# Nanobody substitutions against a Bifidobacterium simiarum toxin

The target is a toxin from Bifidobacterium simiarum, or possibly one domain of it. The site spans strands, loops and helical segments, with aromatic side chains lying among polar and acidic ones.

Target sequence: MNDHFIWFDSKFPWQVYLRIREDDVPAKILRSAYKHQLTTTDIIHAWRTSIGPIAVDDSREDAVYIFLGPKPHAMSWIELGVIFRNDIPIIAHAMKARPKYLRKAGLL

Starting nanobody (VHH): EVQLVESGGGLVQAGGSLRLSCVASGITIGNKFLAWYRQPPGNERDWVATIYGSRTTYADSVKGRFTVSRDNAKNTLYLQMNSLEPEDTATYYCWDVSRRIWGQGTLVTVSS

Computed backbone of the complex, before any changes:
Amino acid sequence: MNDHFIWFDSKFPWQVYLRIREDDVPAKILRSAYKHQLTTTDIIHAWRTSIGPIAVDDSREDAVYIFLGPKPHAMSWIELGVIFRNDIPIIAHAMKARPKYLRKAGLL
Amino acid sequence: EVQLVESGGGLVQAGGSLRLSCVASGITIGNKFLAWYRQPPGNERDWVATIYGSRTTYADSVKGRFTVSRDNAKNTLYLQMNSLEPEDTATYYCWDVSRRIWGQGTLVTVSS
């Protein structure tokens, strides 16, 4: 398994996750997704293995879709906030999953 | 322009099966993020299943009973529903996640 071409460009506030396998879903990762100190590896793993979108926060200019993915080698879940531009998922938010979303997904 | 049209709903006895279809026009559904949602009477819409790429994911309440699939040649998304329960009674919608487009819905009623 090789995850390549993840880079950070200060002119564009995202990193690009390029699909390495046929069944991977490509995504961009914004700088804001790192606010809660999750690693790129954690975020990519959570995205690849995510369920949802279990909820949507439509109160903002862009709708934010909530996906849940497991944290590698842990008994915990990562909450991903994802927006879509031109059919490209953009991971804008990543944090330890909040209980309300775990309950909605039947994981509590 | 872009439309999603659900069909295949109806009245079915508990334990029965139905297959729902969602025909898309104005877009090619290939590698799109597509989902099934349902709205039980008097309740909010709940996520049921998602397909993206070759991956499928399911809400716990339907896992093992429902299967989402797509036929790219027919530009159609399917939901195969087996072992139906009265709690599955709802209007079912297909949803294009990235374009935020709902279909009109198809009603499924499961009688005991």
């Amino acid at each position: 398994m090789n995850d390549h071409f993840i880079w950070f460009d200060s002119k564009f506030p995202w990193q690009v996750y390029l699909r390495i396998r046929e069944d991977d879903v490509p995504a961009k990762i914004l700088r804001s997704a790192y606010k809660h100190q999750l690693t790129t590896t954690d975020i990519i793993h959570a995205w690849r293995t995510s369920i949802g979108p279990i909820a949507v926060d439509d109160s903002r200019e862009d709708a934010v879709y909530i996906f849940l993915g497991p944290k590698p080698h842990a008994m915990s879940w990562i909450e991903l906030g994802v927006i879509f531009r031109n059919d490209i998922p953009i991971i804008a938010h990543a944090m330890k999953a909040r209980p309300k979303y775990l309950r909605k997904a039947g994981l509590l | 322009e872009v439309q999603l049209v659900e069909s295949g709903g109806g009245l079915v006895q508990a334990g029965g099966s139905l297959r729902l279809s969602c025909v898309a026009s104005g877009i090619t559904i290939g590698n799109k993020f597509l989902a099934w949602y349902r709205q039980p009477p008097g309740n909010e819409r709940d996520w049921v299943a998602t397909i993206y790429g070759s991956r499928t994911t399911y809400a716990d309440s339907v896992k093992g009973r429902f299967t989402v699939s797509r036929d790219n040649a027919k530009n159609t998304l399917y939901l195969q529903m087996n072992s139906l329960e009265p709690e599955d009674t709802a209007t079912y919608y297909c949803w294009d996640v990235s374009r935020r487009i709902w279909g009109q819905g198809t009603l499924v009623t499961v009688s005991s």

Numbering is sequential along each chain and follows no antibody scheme. All structures and binding effects here, however plausible, are computed rather than measured. Each step is compared with the baseline, the best design up to that point.

## The loops facing target F84 and G52

Step 1, F33L/R55S, ranks lower than the starting design. Binder F33 in CDR1 rests against target V25, W47, F84 and P89, while binder R55 in CDR2 hydrogen-bonds to the backbone of target R48 and S50. Serine is probably too short to keep those bonds, but the variant has no reliable pose, and neither substitution can be singled out.

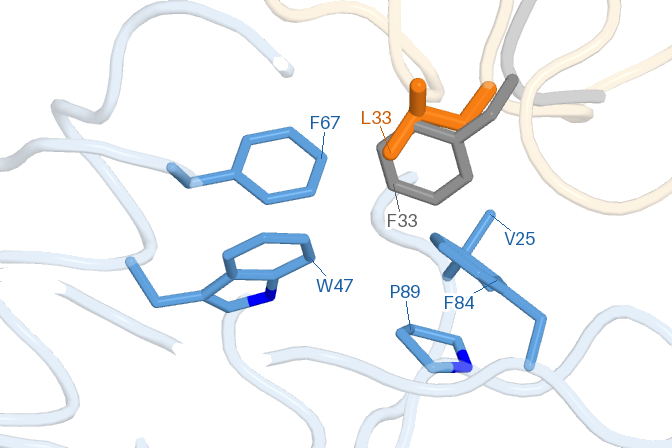
F33L near target V25, W47, F67, F84 and P89, with the old side chain gray, the new one orange and target residues blue. The close-ups each come from a single predicted structure, whose polar contacts are dashed; only those that persist from model to model count as bonds in the text.

In step 2, T57S/S98W, computed binding goes down. Serine at CDR2 position 57 only grazes target I51, which threonine contacted firmly. In CDR3, tryptophan spreads across target F84 through D87 but lacks the hydrogen bond from binder S98 to target D87. The broader contact brings no net benefit in this pair.

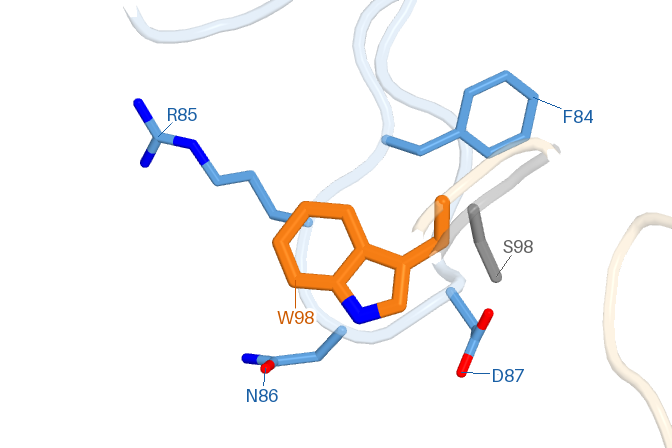
S98W beside target F84, R85, N86 and D87.

Step 3, T50N, comes out behind in the prediction. Asparagine keeps this CDR2 position's hydrogen bond to the backbone of target G52. However, binder K32 loses its salt bridge to target D87, and binder framework W47 loses contact with target P53. Threonine's compact, branched shape may help seat the surrounding interface.

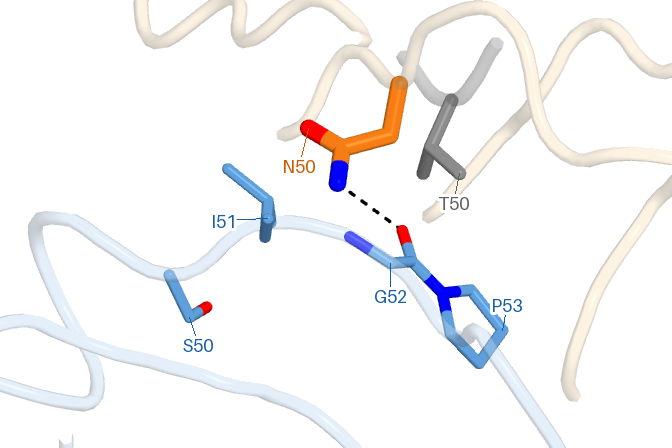
T50N next to target S50, I51, G52 and P53.

With F33M/V97I, step 4 scores about level with the baseline. Methionine keeps target W47 and F84, exchanging target V25 and P89 for F67. Isoleucine in CDR3 adds target P53 to its contacts with Y65 and F84, but the backbone hydrogen bond to target Y65 disappears. These hydrophobic exchanges appear to balance, and neither is kept.

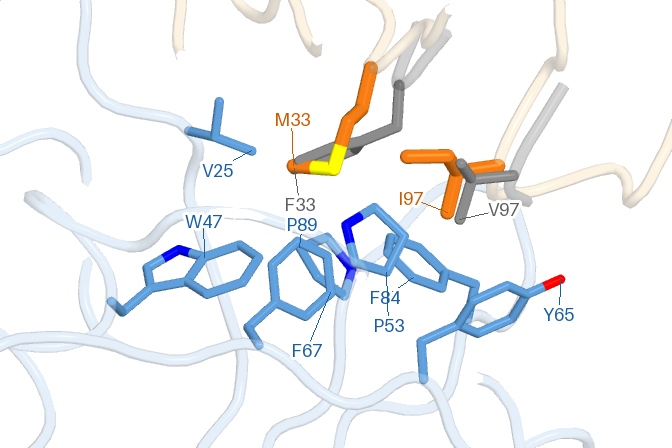
F33M/V97I among target W47, P53, Y65, F67 and F84.

Step 5, S54G/S98A, also leaves computed binding essentially unchanged. Binder S54 in CDR2 only brushes target D23, so glycine removes little. Alanine at 98 still touches target F84 but cannot hydrogen-bond to target D87. The salt bridge from binder K32 and the contact of binder T57 with target I51 also vanish, suggesting that these interactions are dispensable. The starting design remains the baseline.

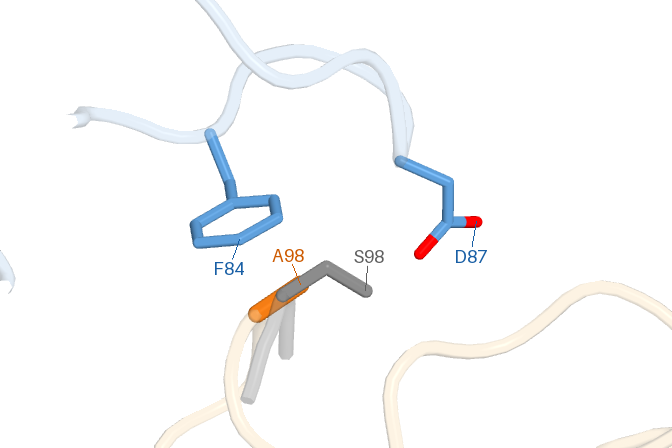
S98A with target F84 and D87.

## The CDR1 and CDR2 rim

In step 6, G30K/T56L, computed binding goes up, and the variant becomes the baseline. Neither CDR1 position 30 nor CDR2 position 56 touches the target consistently, before or after. Elsewhere, binder K32 loses its salt bridge, and the contacts of binder W47 with target P53 and binder T57 with target I51 fade. The contacts do not explain the gain, though an indirect effect on loop shape is possible.

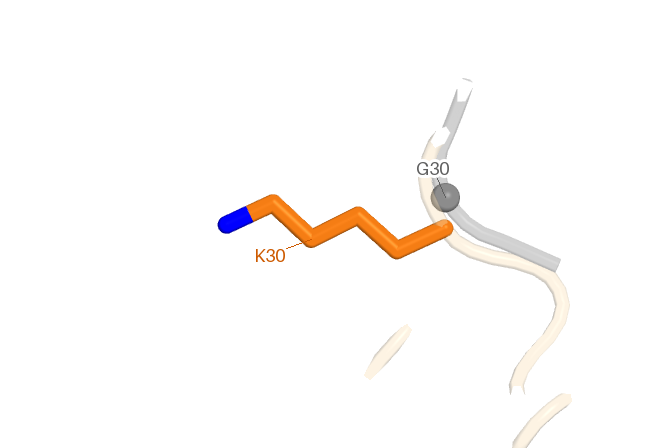
G30K, with no target residue near enough to be drawn.

Step 7, T50S/Y52R, is inferior by the score. Serine preserves the bond to the backbone of target G52. Arginine replaces the contact of CDR2 Y52 with target V25 by hydrogen bonds to target S50 and the backbone of target W47. Meanwhile, binder R55 shifts its backbone bond from target W47 to T49, and binder F33 loses target W47. The new arginine may simply displace existing interactions.

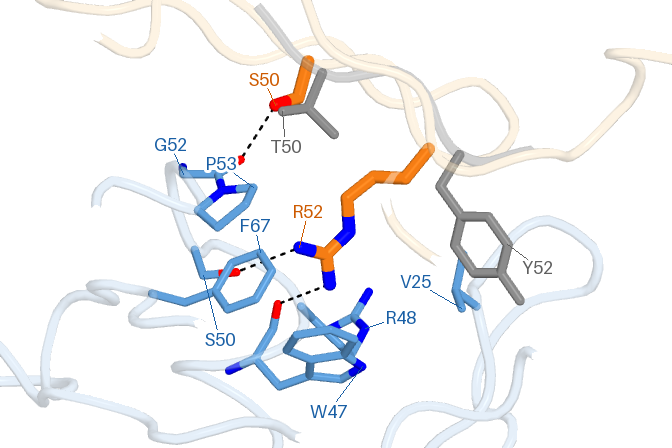
T50S/Y52R near target V25, W47, S50 and G52.

Y52E/S54P, step 8, scores far below the baseline. Glutamate gives up tyrosine's hydrophobic contact with target V25 and brings a negative charge close to target D24. Proline touches target D23 but cannot make serine's hydrogen bond to the backbone of target E22. Repulsion from this acidic loop is a likely contributor, and proline may also strain CDR2.

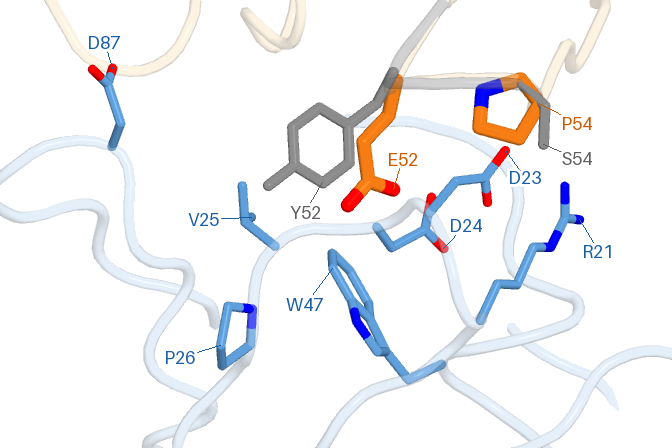
Y52E/S54P beside target R21, D23, D24 and V25.

## CDR3 and the surface around target D58

Step 9, K32H/R100I, ranks much lower, with no dependable pose. In the baseline, CDR1 K32 lies against target D87, while CDR3 R100 forms a salt bridge with target D58 and contacts target A63 and Y65. Isoleucine cannot form that bridge, and histidine is mostly neutral, so the pair removes positive charge near target aspartates.

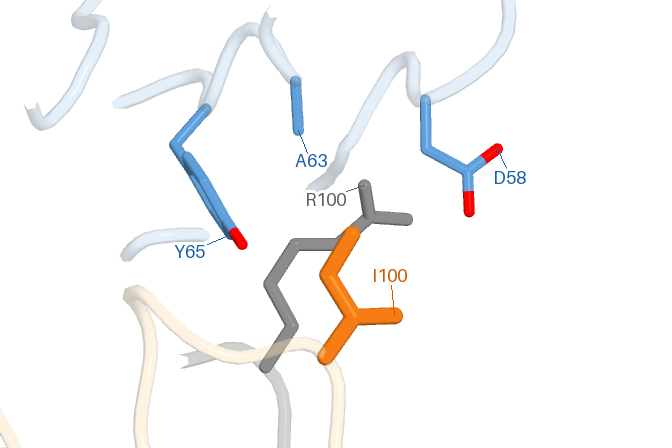
R100I near target D58, A63 and Y65.

Computed binding drops sharply in step 10, F33P/R100N, and the placement is again uncertain. Proline is unlikely to cover target W47, F67 and F84 as binder F33 does, and it constrains the backbone. Asparagine is polar but lacks the charge and reach that binder R100 offers target D58. Either loss could be responsible.

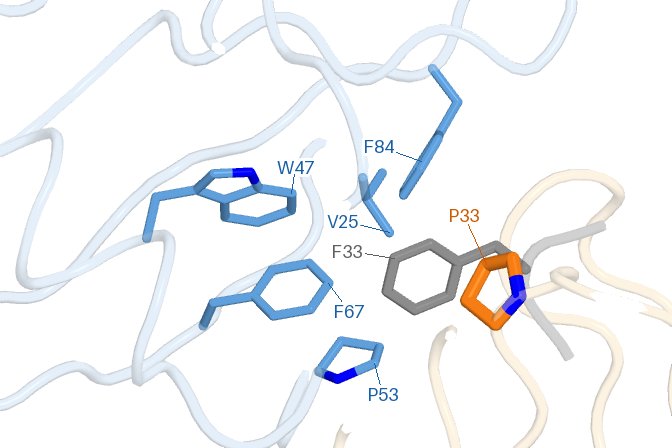
F33P facing target W47, F67 and F84.

Step 11, R55I/R100M, comes out far behind in the prediction and has no trustworthy pose. Baseline R55 hydrogen-bonds to target S50 and the backbone of target W47, and leans on target R48. Isoleucine's side chain cannot make such bonds, and methionine at 100 offers length without charge. The arginines' polar tips seem to matter, although their separate contributions are unresolved.

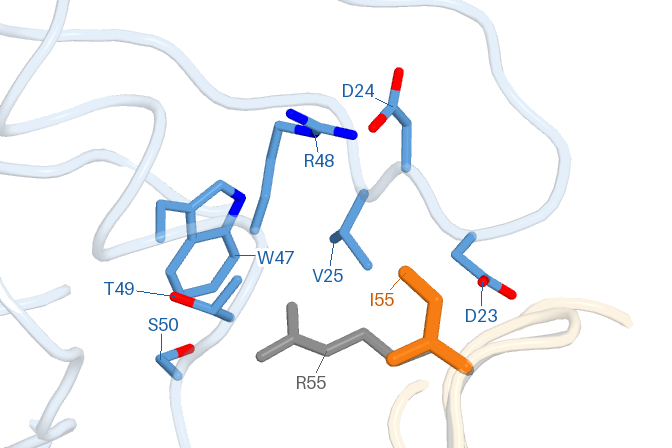
R55I near target W47, R48 and S50, with the variant laid onto the earlier design's pose.

## CDR2 along target W47 to P53

Step 12, T50Y/Y52H, ranks lower, and the pose shifts. Tyrosine at 50 trades the bond to the backbone of target G52 for contact with target P53 and Y65. Histidine at 52 meets target W47 and F84 instead of V25. Binder F33 leaves target W47 and F67, and binder framework Y37 loses its bond to the backbone of target P53. The bulkier residue at 50 may force this rearrangement.

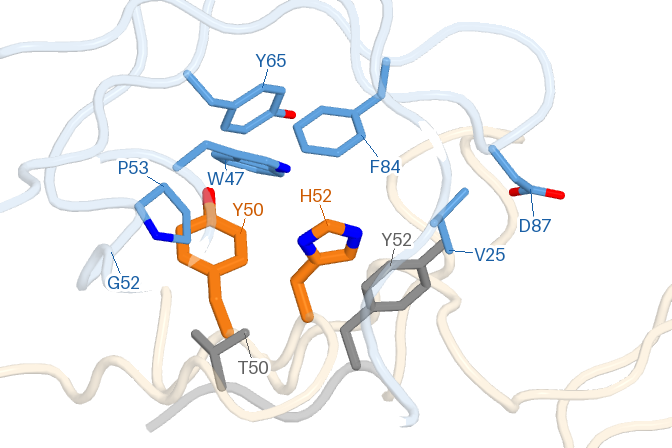
T50Y/Y52H among target V25, W47, G52, P53, Y65 and F84.

Y52T/R55E, step 13, is greatly inferior by the score, and no convincing pose emerges. Threonine removes the ring that met target V25. Glutamate cannot donate arginine's hydrogen bonds to target W47 and S50, and it reverses the charge near the target's acidic loop. Both changes plausibly undermine the hold of CDR2.

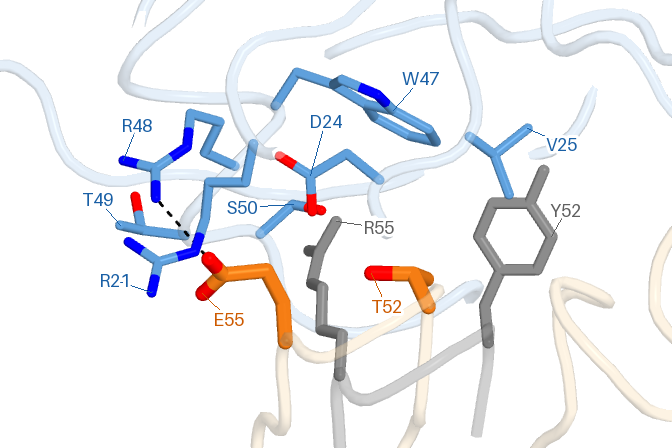
Y52T/R55E near target D24, V25, W47 and S50.

In step 14, S54N/R55F scores below the baseline. Asparagine hydrogen-bonds to target D23 in place of serine's bond to the backbone of target E22. The new phenylalanine contacts target V25, as binder F33 now does, but arginine's bonds to target W47 and S50 are gone. Added hydrophobic contact apparently does not replace them.

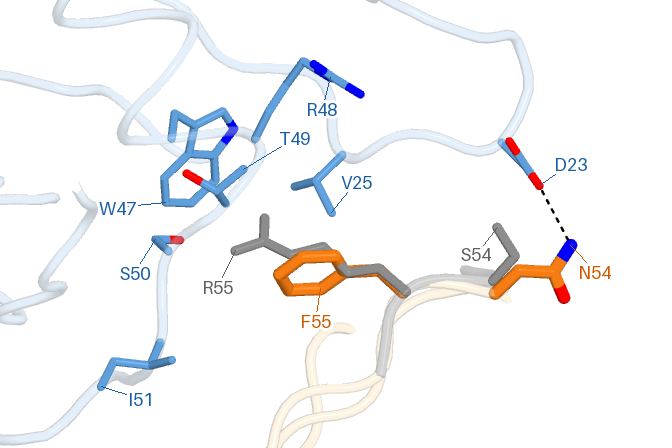
S54N/R55F beside target D23, V25, W47 and S50.

## The surface around target Y65

Step 15, T57G/V97T, comes out ahead in the prediction and becomes the baseline. Position 57 touches the target only lightly, before and after. Threonine at 97 keeps target F84 but loses valine's contacts with target P53 and Y65. The pose shifts: binder F33 moves from target W47 and F67 onto Y65, binder Y37 switches its hydrogen bond from target P53 to Y65, and binder W47 regains target P53. The gain may come from this reseating and cannot be assigned to either substitution alone.

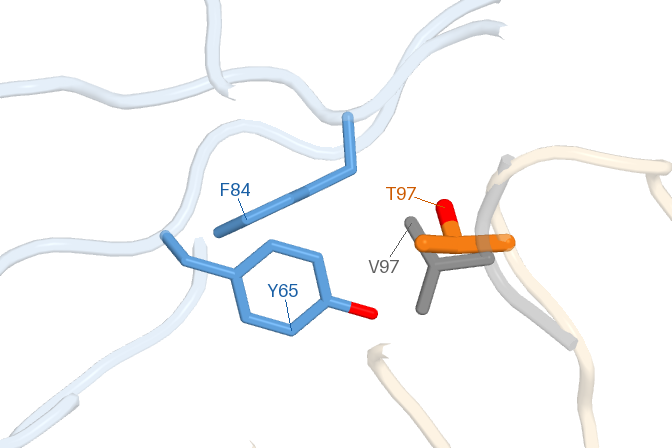
V97T with target Y65 and F84, with the old binder laid onto the new pose.

F33I, step 16, is superior by the score and is carried forward. Isoleucine contacts target Y65 and F84, just as phenylalanine did, but its surroundings adjust. Binder Y37 moves its hydrogen bond to target D58, binder T50 now bonds to target Y65, and binder T97 leaves target F84. The smaller, branched side chain may preserve the hydrophobic contact while letting these polar groups settle.

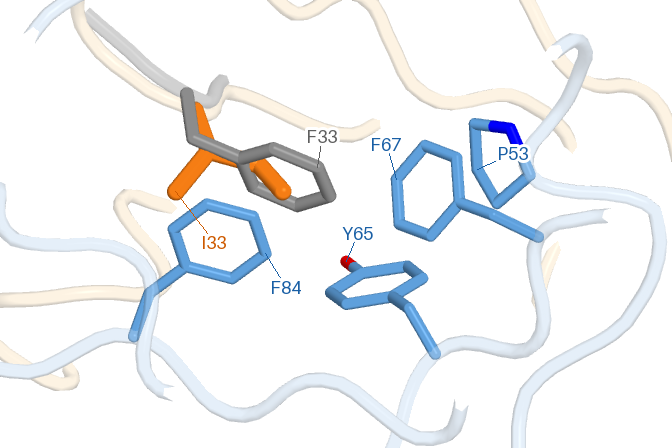
F33I among target P53, Y65, F67 and F84.

In step 17, G57I/R99L, computed binding goes down. Isoleucine gains contact with target I51, while leucine in CDR3 loses arginine's salt bridge to target D87 and only skims target Y65. The pose shifts, separating binder I33 from target Y65 and binder Y37 from target D58. New salt bridges, from binder K32 to target D87 and binder E44 to target K104, apparently do not compensate.

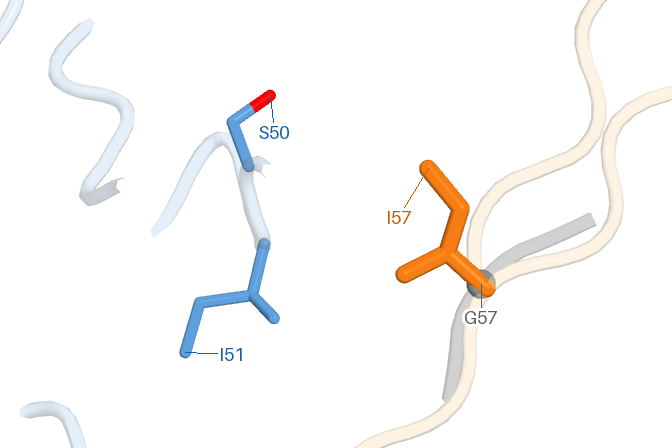
G57I near target S50 and I51, with the old binder laid onto the new pose.

## The interface as a whole

The best design is that of step 16, carrying G30K/F33I/T56L/T57G/V97T. It ranks far higher than the start in predicted binding, and its interface is modelled with confidence.

Final nanobody: EVQLVESGGGLVQAGGSLRLSCVASGITIKNKILAWYRQPPGNERDWVATIYGSRLGYADSVKGRFTVSRDNAKNTLYLQMNSLEPEDTATYYCWDTSRRIWGQGTLVTVSS

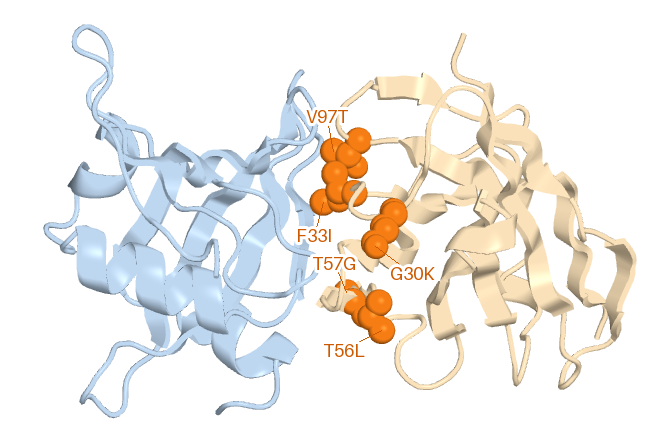
The final complex, with the target pale blue, the binder pale orange and side chains that differ from the start shown as orange spheres.

The predictions favor a hydrophobic center with polar contacts around it. In the final pose, binder position 33 suits a compact hydrophobic side chain, isoleucine, against target Y65 and F84. Binder Y52 lays its ring against target W47 and F84, and binder W47 covers target I54, A55 and V56. Small hydroxyl-bearing side chains fit binder positions 50 and 97, where threonines both touch and hydrogen-bond to target Y65. Binder Y37 bonds to target D58.

At the edges, the predictions favor keeping the binder's arginines. R55 forms a salt bridge with target D24 and hydrogen-bonds to target W47 and S50, R99 pairs with target D87, and R100 bonds to the backbone of target E61. Every variant replacing one of these, or Y52, ranks lower, although each also carries a second substitution. Binder K30, L56 and G57 likewise arrive in pairs, so their individual value is unknown.

The predictions disfavor acidic side chains at binder positions 52 and 55, near the target's acidic loop, and asparagine or tyrosine at 50. Variants with proline at 33 or 54, or added bulk at 57 or 98, also fall behind, suggesting that extra contact is of little use here when it costs an existing polar interaction.